Review of an antibody Fv against a YdhG-like domain-containing protein

The starting design was an antibody Fv modelled with both chains against a YdhG-like domain-containing protein from Cytophagia. All structures and binding effects described here were computed, and none was measured.

Target sequence: MEEELFNQVRDTIISKHPEVTEGTMMSSPGIQLKGKNFAFFYKRSLTVRLGRDFEPESEGIHKYELLNPFKTKPPLKDWFVISYEEAEKWPMLAEIALNQMRSSK

Starting design: VH: EVQLVQSGAEVKKPGSSVKVSCKASGYIFDIYAISWVRQAPGQGLEWMGVIGTGNGNTNYAQKFQGRVTITADESTSTAYMELSSLRSEDTAVYYCARAGLESDNVLEYWGQGTLVTVSS VL: NFMLTQPHSVSESPGKTVTISCTRSSGSIGDFFVQWYQQRPGSAPTTVIYEDDERASGVPDRFSGSIDSSSNSASLTISGLKTEDEADYYCQSYDSSNKELVFGGGTKLTVL

Computed backbone of the complex, before any changes:
């Protein structure tokens, strides 16, 4: 269910943007630009690079956390884990992450 | 601190199999893929395959398809590579490497390597 | 599918600058990011450059990566050469048609 929703978001964003591809050999399904993920499916959630300045509550998102791939450090500040309870927001968030990656300078 | 510690050197006869372990520490194991890369004596690096440690999904280089099996055990944070039907040409150092968070195409951390010698 | 071609060896004196090339045989070098790995004798590889031009943590800024679309190649440039830079260097990219990582053949850097 959750993975199928992610796949629908992935397929939609790929249809709109010719440079965007699905994940290459990733352990998790991903959405990529030049083989670099800006979103992937992990632990039944959308994991998405929204940047350090993104404020989820300003977009009405309440079921989220920062991604923490570390055992002894604070979480990353630019990667967000968005619950499937916020699934209506997933397409918009994937587009935000794509725009962030395109405009990284 | 991220570490990948591999099992010790092995001597094998042609036609047998070898299973090399790669124990990961210092990070959340199931978020990162692990690739296996080998290097024959005096030769370059050769990618063998990758496993998604959280879901068990694998992808193998065409050259090794049918002979290689990559597995992972989340409870021990350990990945394994098994190569079957060994030949003398399989004599190499075998490395595990952890992928990057944002791409399996980037190999960020490497194990110390495991020498596998195949001789009669 | 494609190959990545590197010179077999390069040499240069301490304090000078060396450039190691990595030429893609078919398709565009710009399709996927290029990584560079350093392997000192008897040691495992370590990552020095990822995503074309990003230095890995702890790598000195005298190491730099670049892409040249007109020659369909990537380059690793090492300025202010030190004897500790003597190693084998491998470029690496991704082959989407075969879904495989591809390494260059490697370049032995000698610091004379």
């Amino acid at each position: 269910m959750e993975e199928e929703l992610f796949n629908q978001v992935r397929d939609t964003i790929i249809s709109k943007h010719p440079e965007v591809t699905e994940g290459t050999m990733m352990s998790s399904p991903g959405i990529q630009l030049k083989g670099k993920n800006f979103a992937f499916f992990y632990k039944r959630s959308l994991t998405v690079r929204l940047g350090r300045d993104f404020e989820p509550e300003s977009e009405g998102i309440h079921k989220y956390e920062l991604l923490n791939p570390f055992k002894t450090k604070p979480p990353l500040k630019d990667w967000f884990v968005i619950s499937y309870e916020e699934a209506e927001k997933w397409p918009m968030l994937a587009e935000i992450a794509l725009n962030q990656m395109r405009s990284s300078k | 601190e991220v570490q990948l510690v591999q099992s010790g050197a092995e001597v094998k006869k042609p036609g047998s199999s070898v299973k090399v372990s790669c124990k990961a520490s210092g990070y959340i194991f199931d978020i990162y893929a692990i690739s296996w890369v080998r290097q024959a004596p005096g030769q370059g690096l050769e990618w063998m395959g990758v496993i998604g440690t959280g879901n068990g999904n694998t992808n193998y280089a065409q050259k090794f398809q049918g002979r290689v099996t990559i597995t992972a055990d989340e409870s021990t944070s350990t990945a394994y590579m098994e190569l079957s039907s060994l030949r003398s040409e399989d004599t190499a150092v075998y490395y595990c490497a952890r992928a990057g968070l944002e791409s399996d195409n980037v190999l960020e951390y490497w194990g110390q390597g495991t020498l596998v010698t195949v001789s009669s | 599918n494609f190959m990545l071609t590197q010179p077999h060896s390069v040499s240069e004196s301490p304090g000078k600058t060396v450039t190691i090339s990595c030429t893609r045989s078919s398709g565009s070098i710009g399709d996927f990011f290029v990584q560079w790995y350093q392997q000192r004798p008897g040691s495992a590889p370590t990552t020095v450059i990822y995503e074309d031009d990003e230095r890995a943590s702890g790598v000195p800024d005298r190491f730099s990566g670049s892409i040249d679309s007109s020659s369909n190649s990537a380059s690793l440039t090492i300025s202010g050469l030190k004897t500790e830079d003597e190693a084998d260097y491998y470029c690496q990219s991704y082959d989407s048609s075969n879904k495989e990582l591809v390494f260059g053949g490697g370049t032995k850097l000698t610091v004379l």

Numbering is sequential along each chain and follows no antibody scheme. In CDR-H3, VH Glu102 formed salt bridges with target Lys36 and Arg49. CDR-H1 lay against target Tyr42 and the stretch from Leu67 to Lys71, while CDR-H2 reached target Met25 and Ser27. VL met target Lys34, Gly35 and Lys36 with aromatic and acidic side chains, and also touched target Thr24 and Met25. This design served as the first lead.

Design 1. VH p.Tyr32Arg replaced a CDR-H1 tyrosine that rested against target Pro69. Judged against the current lead, it conferred greatly diminished predicted binding. Arginine only grazed target Met26 and Pro69, and VH Asp30 lost its contacts with target Tyr42 and Lys43. A flexible, charged side chain was probably a poor substitute for a ring on this nonpolar patch.

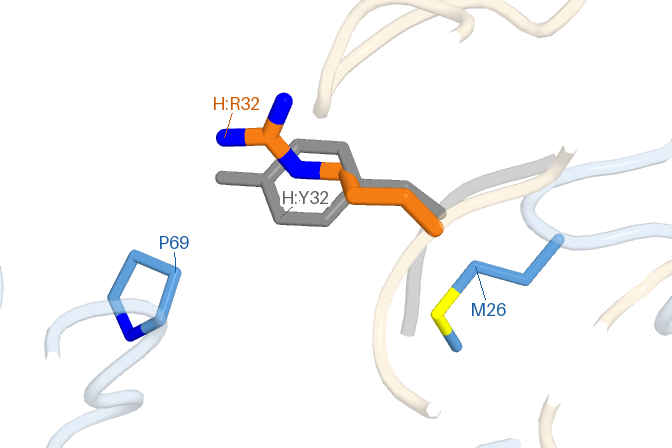
VH p.Tyr32Arg near target Met26 and Pro69, with the old side chain gray, the new one orange and target residues blue. Each close-up shows one of several predicted models, with close polar atoms joined by dashes; a bond that most other predictions lack is treated as absent in the text.

Design 2. VL p.Asp52Gln neutralized a CDR-L2 aspartate that formed a salt bridge with target Lys34. With it in place, predicted binding was about the same as for the current lead, which was retained. Glutamine made no lasting target contact, suggesting that the bridge was dispensable.

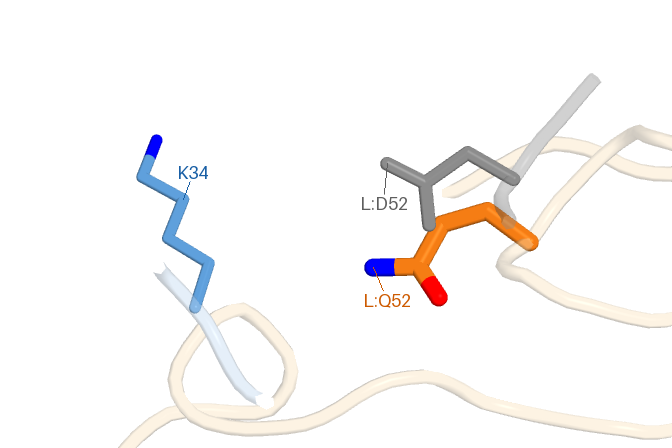
VL p.Asp52Gln with target Lys34.

Design 3. VH p.Ile31Phe changed a CDR-H1 residue that touched target Tyr42, Leu67 and Pro69. Predicted affinity improved greatly, and this design became the current lead. The pose shifted, with phenylalanine against target Met26 and Pro69. VH Leu101 gained contact with target Met25 and Met26, and the VH Gly54 backbone hydrogen-bonded to target Ser27. Hydrogen bonds from VH Ile28 to target Pro69 and from VH Asp30 to target Tyr42 were lost. Aromatic rings pair well with methionine and proline, and that fit plausibly outweighed the losses.

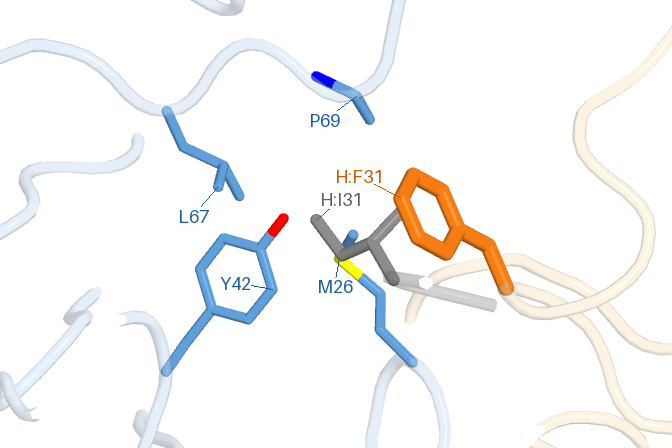
VH p.Ile31Phe among target Met26, Tyr42, Leu67 and Pro69.

Design 4. VH p.Phe31Gly removed the ring lying against target Met26 and Pro69. Compared with the current lead, it gave much poorer modelled binding and was dropped. Glycine scarcely reached target Met26, and the VH Asp30 backbone lost a hydrogen bond to target Ser27. Lost nonpolar contact was the likely cause, perhaps compounded by a more flexible loop.

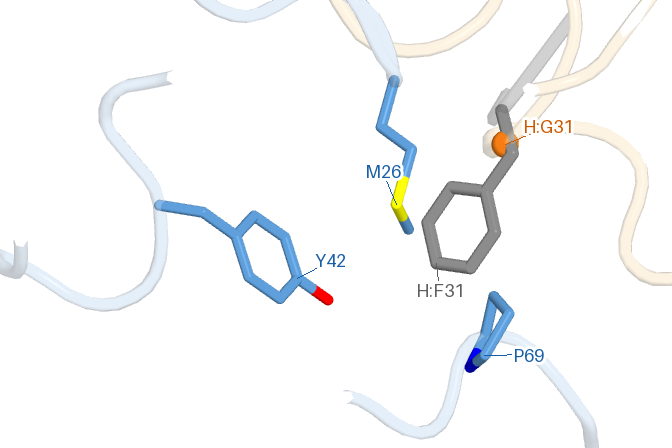
VH p.Phe31Gly with target Met26, Tyr42 and Pro69.

Design 5. VH p.Glu102Tyr replaced the glutamate that paired with target Lys36 and Arg49 and hydrogen-bonded to target Trp79, close to the like charge of target Asp78. With tyrosine in place, predicted binding was far weaker, and the current lead stood. The ring touched target Met25, Lys36 and Trp79, and backbone bonding to target Asn37 survived, but the salt bridges and the Trp79 hydrogen bond disappeared. This basic site appeared to need a carboxylate more than added bulk.

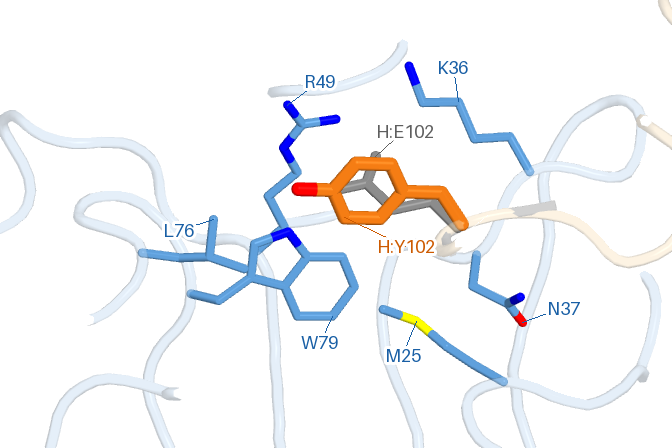
VH p.Glu102Tyr among target Met25, Lys36, Asn37, Arg49 and Trp79.

Design 6. VL p.Gly30Glu added an acid at a CDR-L1 position in faint contact with target Lys34. Computed affinity was maintained, and the mutation was not kept. The residue made a backbone hydrogen bond to that lysine but no salt bridge, which may explain why the added charge brought little.

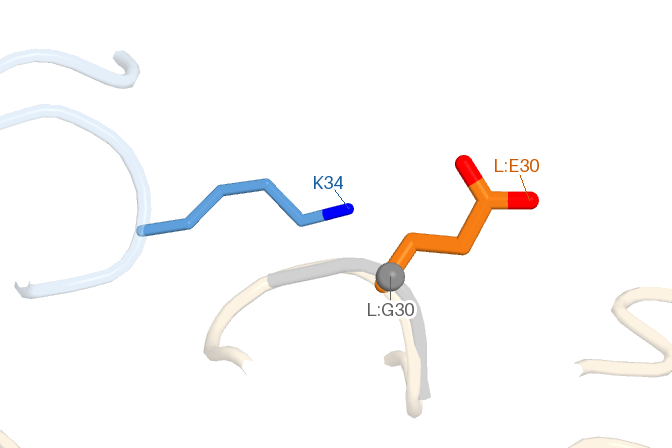
VL p.Gly30Glu beside target Lys34.

Design 7. VL p.Phe33Ser shrank a CDR-L1 residue that lay against target Lys34 and Lys36 and shared a backbone hydrogen bond with the former. Judged against the current lead, it sharply diminished predicted binding and was set aside. Serine lost the bond and only brushed target Lys34, and neighbouring VL Phe32 also lost its packing there. The loop's hold on this part of the target seemed to loosen as a whole.

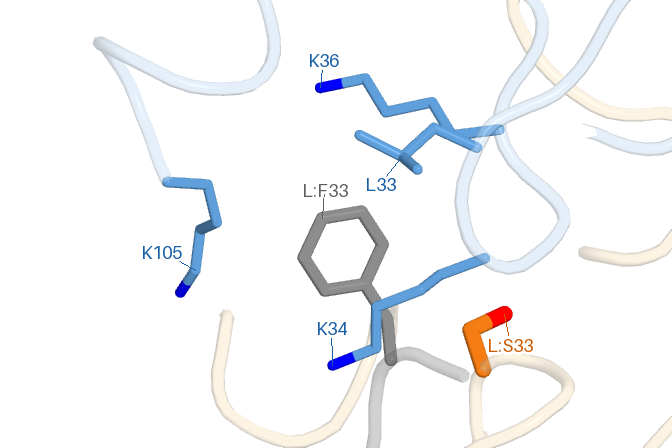
VL p.Phe33Ser with target Leu33, Lys34, Lys36 and Lys105.

Design 8. VL p.Phe32Arg replaced the CDR-L1 ring covering target Lys34 and Gly35. With it in place, modelled binding was weaker than for the current lead, which remained. Arginine kept contact with the lysine alone, and hydrogen bonds from VL Phe33 to target Lys34 and from VH Asn55 to target Ser27 were lost. Those losses, or a positive charge beside lysine, may have contributed in this background.

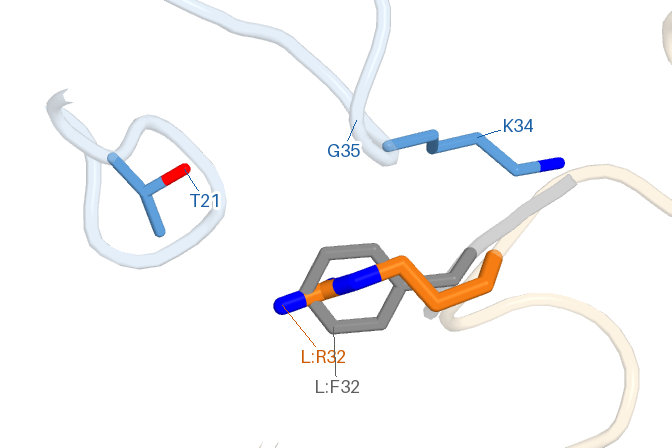
VL p.Phe32Arg near target Thr21, Lys34 and Gly35.

Design 9. VH p.Gly52Ser altered a CDR-H2 glycine that just reached target Ser27. Predicted affinity improved, and the current lead now carried VH p.Ile31Phe/p.Gly52Ser. Serine touched target Thr24 and Ser27 only lightly, while VL Glu51 gained a backbone hydrogen bond and VL Glu54 a salt bridge to target Lys105. The local contacts did not explain the gain, although serine may have steadied the loop.

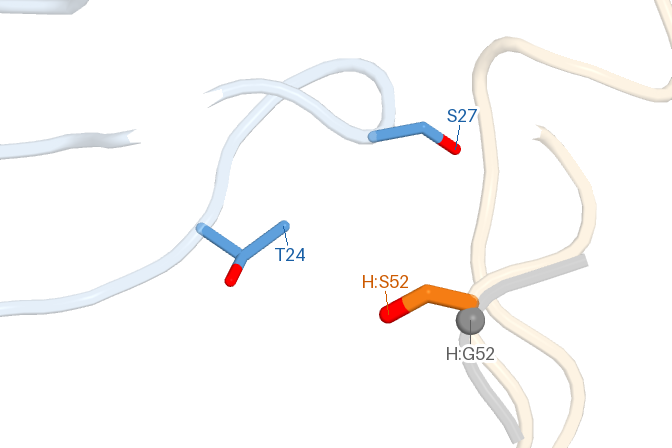
VH p.Gly52Ser beside target Thr24 and Ser27.

Design 10. VH p.Phe31Leu exchanged the ring on target Met26 and Pro69 for an aliphatic side chain. Relative to the current lead, it conferred greatly reduced predicted binding and was discarded. The pose shifted, placing leucine against target Phe40, Tyr42, Leu67 and Pro69, much like the original isoleucine. VH Asp30, Gly54 and Asn55 lost their hydrogen bonds to target Ser27. Hydrophobicity alone apparently could not hold the arrangement that phenylalanine supported.

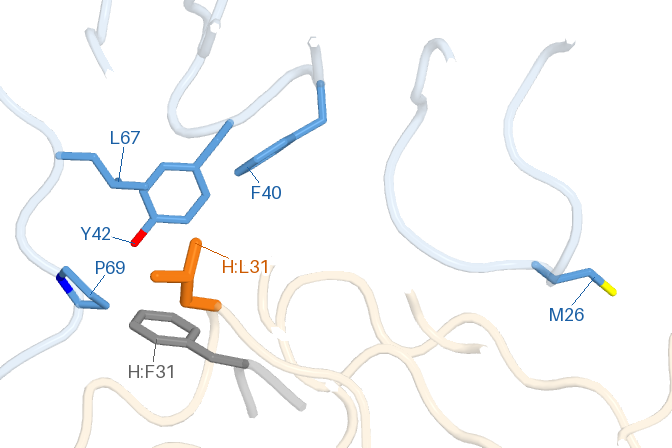
VH p.Phe31Leu among target Met26, Phe40, Tyr42, Leu67 and Pro69.

Design 11. VL p.Phe32Trp enlarged the ring over target Lys34 and Gly35. With tryptophan in place, computed binding was about the same, and the current lead was kept. The indole preserved those contacts and reached target Thr21, suggesting room for a larger ring but little benefit from one.

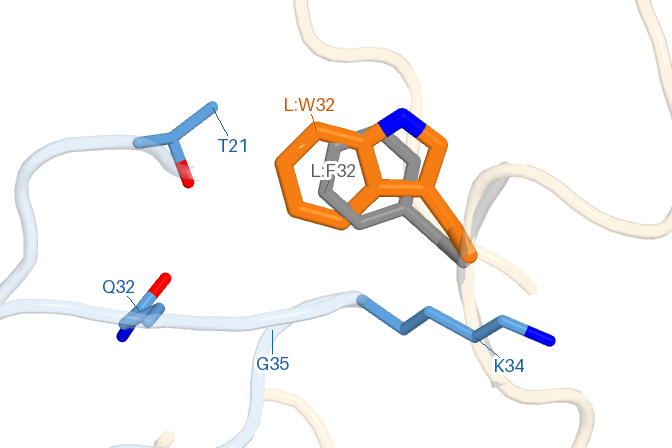
VL p.Phe32Trp with target Thr21, Gln32, Lys34 and Gly35.

Design 12. VL p.Phe33Asn replaced a residue that now touched target Lys34, Lys36 and Lys105. Predicted affinity was maintained, leaving the current lead unchanged. Asparagine retained only the packing and backbone hydrogen bond with target Lys34. Serine had kept neither, so seating against that lysine may have mattered more than aromaticity, though the two mutations were made on different leads.

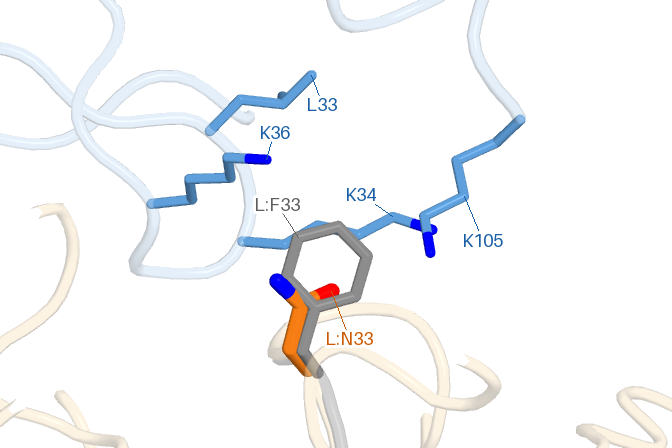
VL p.Phe33Asn with target Leu33, Lys34, Lys36 and Lys105.

Design 13. VH p.Tyr27Trp changed a CDR-H1 residue in marginal contact with target Lys71. Judged against the current lead, it conferred no appreciable change in predicted binding and was not adopted. Tryptophan found no stable partner on the target, consistent with a peripheral position.

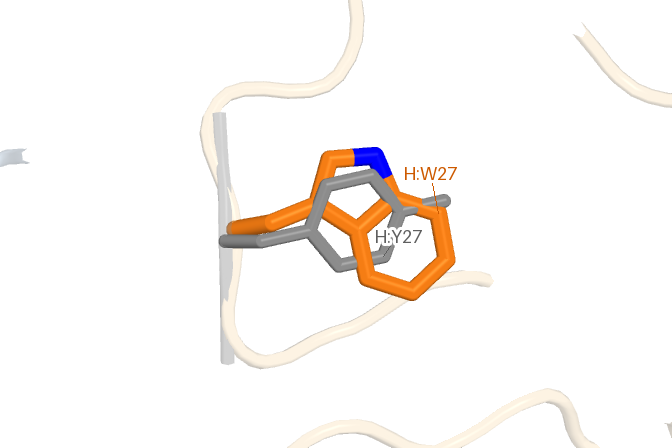
VH p.Tyr27Trp, with no target residue close enough to be drawn.

Design 14. VL p.Phe32Arg again replaced the ring on target Lys34 and Gly35, now alongside VH Ser52. With it in place, modelled binding roughly matched that of the current lead, which stayed. Arginine again touched only the lysine, and VL Phe33 again lost its backbone bond there. This time the VL Gly30 backbone bonded to target Lys34, possibly compensating. The penalty in design 8 therefore seemed to depend on context.

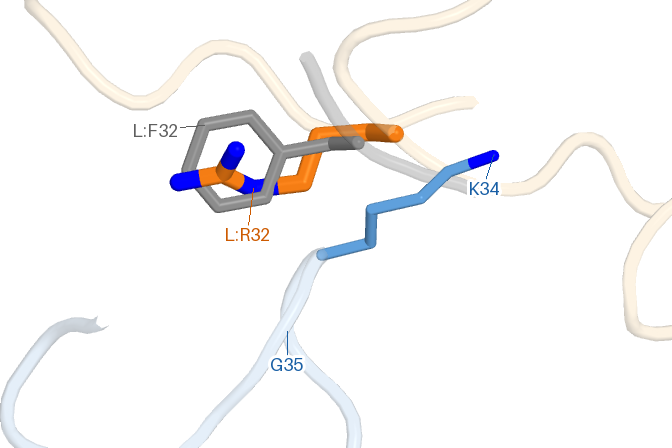
VL p.Phe32Arg beside target Lys34 and Gly35.

Design 15. VH p.Asn105Gln lengthened a CDR-H3 side chain that skimmed target Gly35. Expected affinity held steady, and the mutation was not carried forward. Glutamine made fuller contact with that glycine, apparently too small a gain to matter.

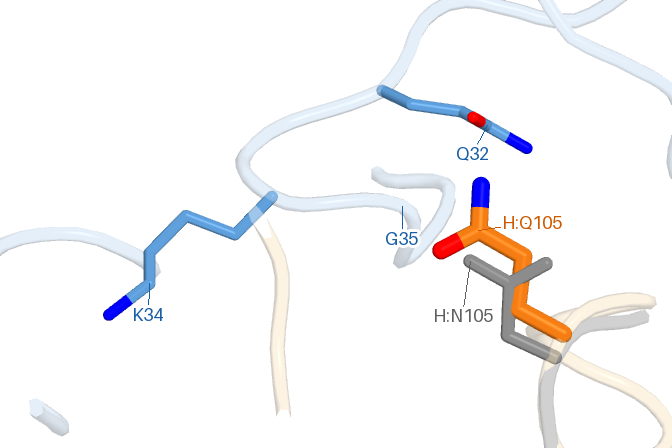
VH p.Asn105Gln near target Gln32, Lys34 and Gly35.

Design 16. VL p.Glu54Gln neutralized a CDR-L2 glutamate paired with target Lys105. It left predicted binding essentially unchanged from the current lead and was not retained. Glutamine had no persistent target contact, and VL Glu51 and Asp53 also lost their bonds to that lysine. These interactions probably added little, making them a doubtful explanation for the gain in design 9.

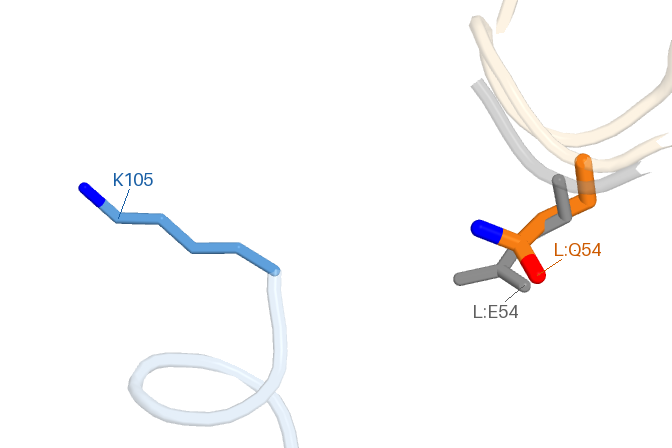
VL p.Glu54Gln with target Lys105.

Design 17. VH p.Ser52Phe put a ring where serine lightly touched target Thr24 and Ser27. With it in place, predicted binding was about the same as for the current lead, which was kept. Phenylalanine rested against target Thr24. The similar results for such different side chains suggested that replacing glycine mattered more than supplying a hydroxyl.

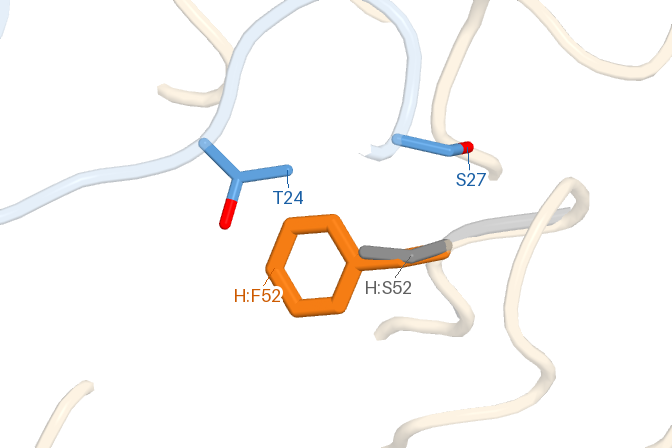
VH p.Ser52Phe beside target Thr24 and Ser27.

The best design overall was design 9, VH p.Ile31Phe/p.Gly52Ser, with VL unchanged. Its interface was modelled with confidence, and its predicted binding was far better than that of the starting design.

Final design: VH: EVQLVQSGAEVKKPGSSVKVSCKASGYIFDFYAISWVRQAPGQGLEWMGVISTGNGNTNYAQKFQGRVTITADESTSTAYMELSSLRSEDTAVYYCARAGLESDNVLEYWGQGTLVTVSS VL: NFMLTQPHSVSESPGKTVTISCTRSSGSIGDFFVQWYQQRPGSAPTTVIYEDDERASGVPDRFSGSIDSSSNSASLTISGLKTEDEADYYCQSYDSSNKELVFGGGTKLTVL

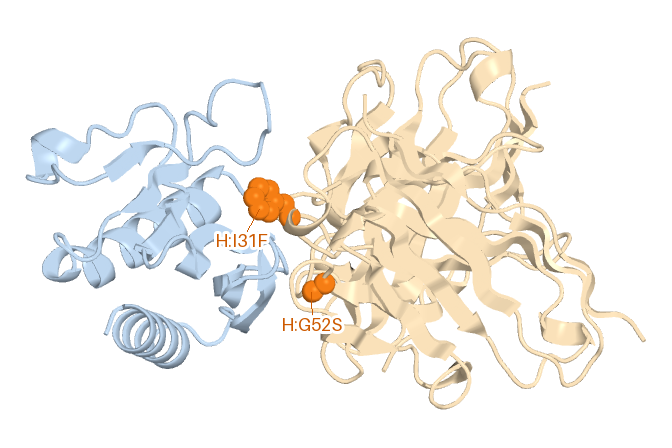
The whole final complex, with the target pale blue, the binder pale orange and side chains that differ from the start as orange spheres.

For this target, the predictions favored two VH anchors: phenylalanine at position 31 against target Met26 and Pro69, and glutamate at position 102 engaging target Lys36, Arg49 and Trp79. They also preferred serine to glycine at VH 52, where phenylalanine did about as well as serine. In VL, they favored keeping CDR-L1 seated on target Lys34, with phenylalanine or asparagine at position 33 and an aromatic ring as the safer choice at position 32. The salt bridges from VL Asp52 and Glu54 each appeared dispensable, and larger side chains at VH 27, VH 105 and VL 30 brought no predicted gain. The predictions argued against glycine, leucine or isoleucine at VH 31, arginine at VH 32, serine at VL 33, and trading the VH 102 carboxylate for tyrosine.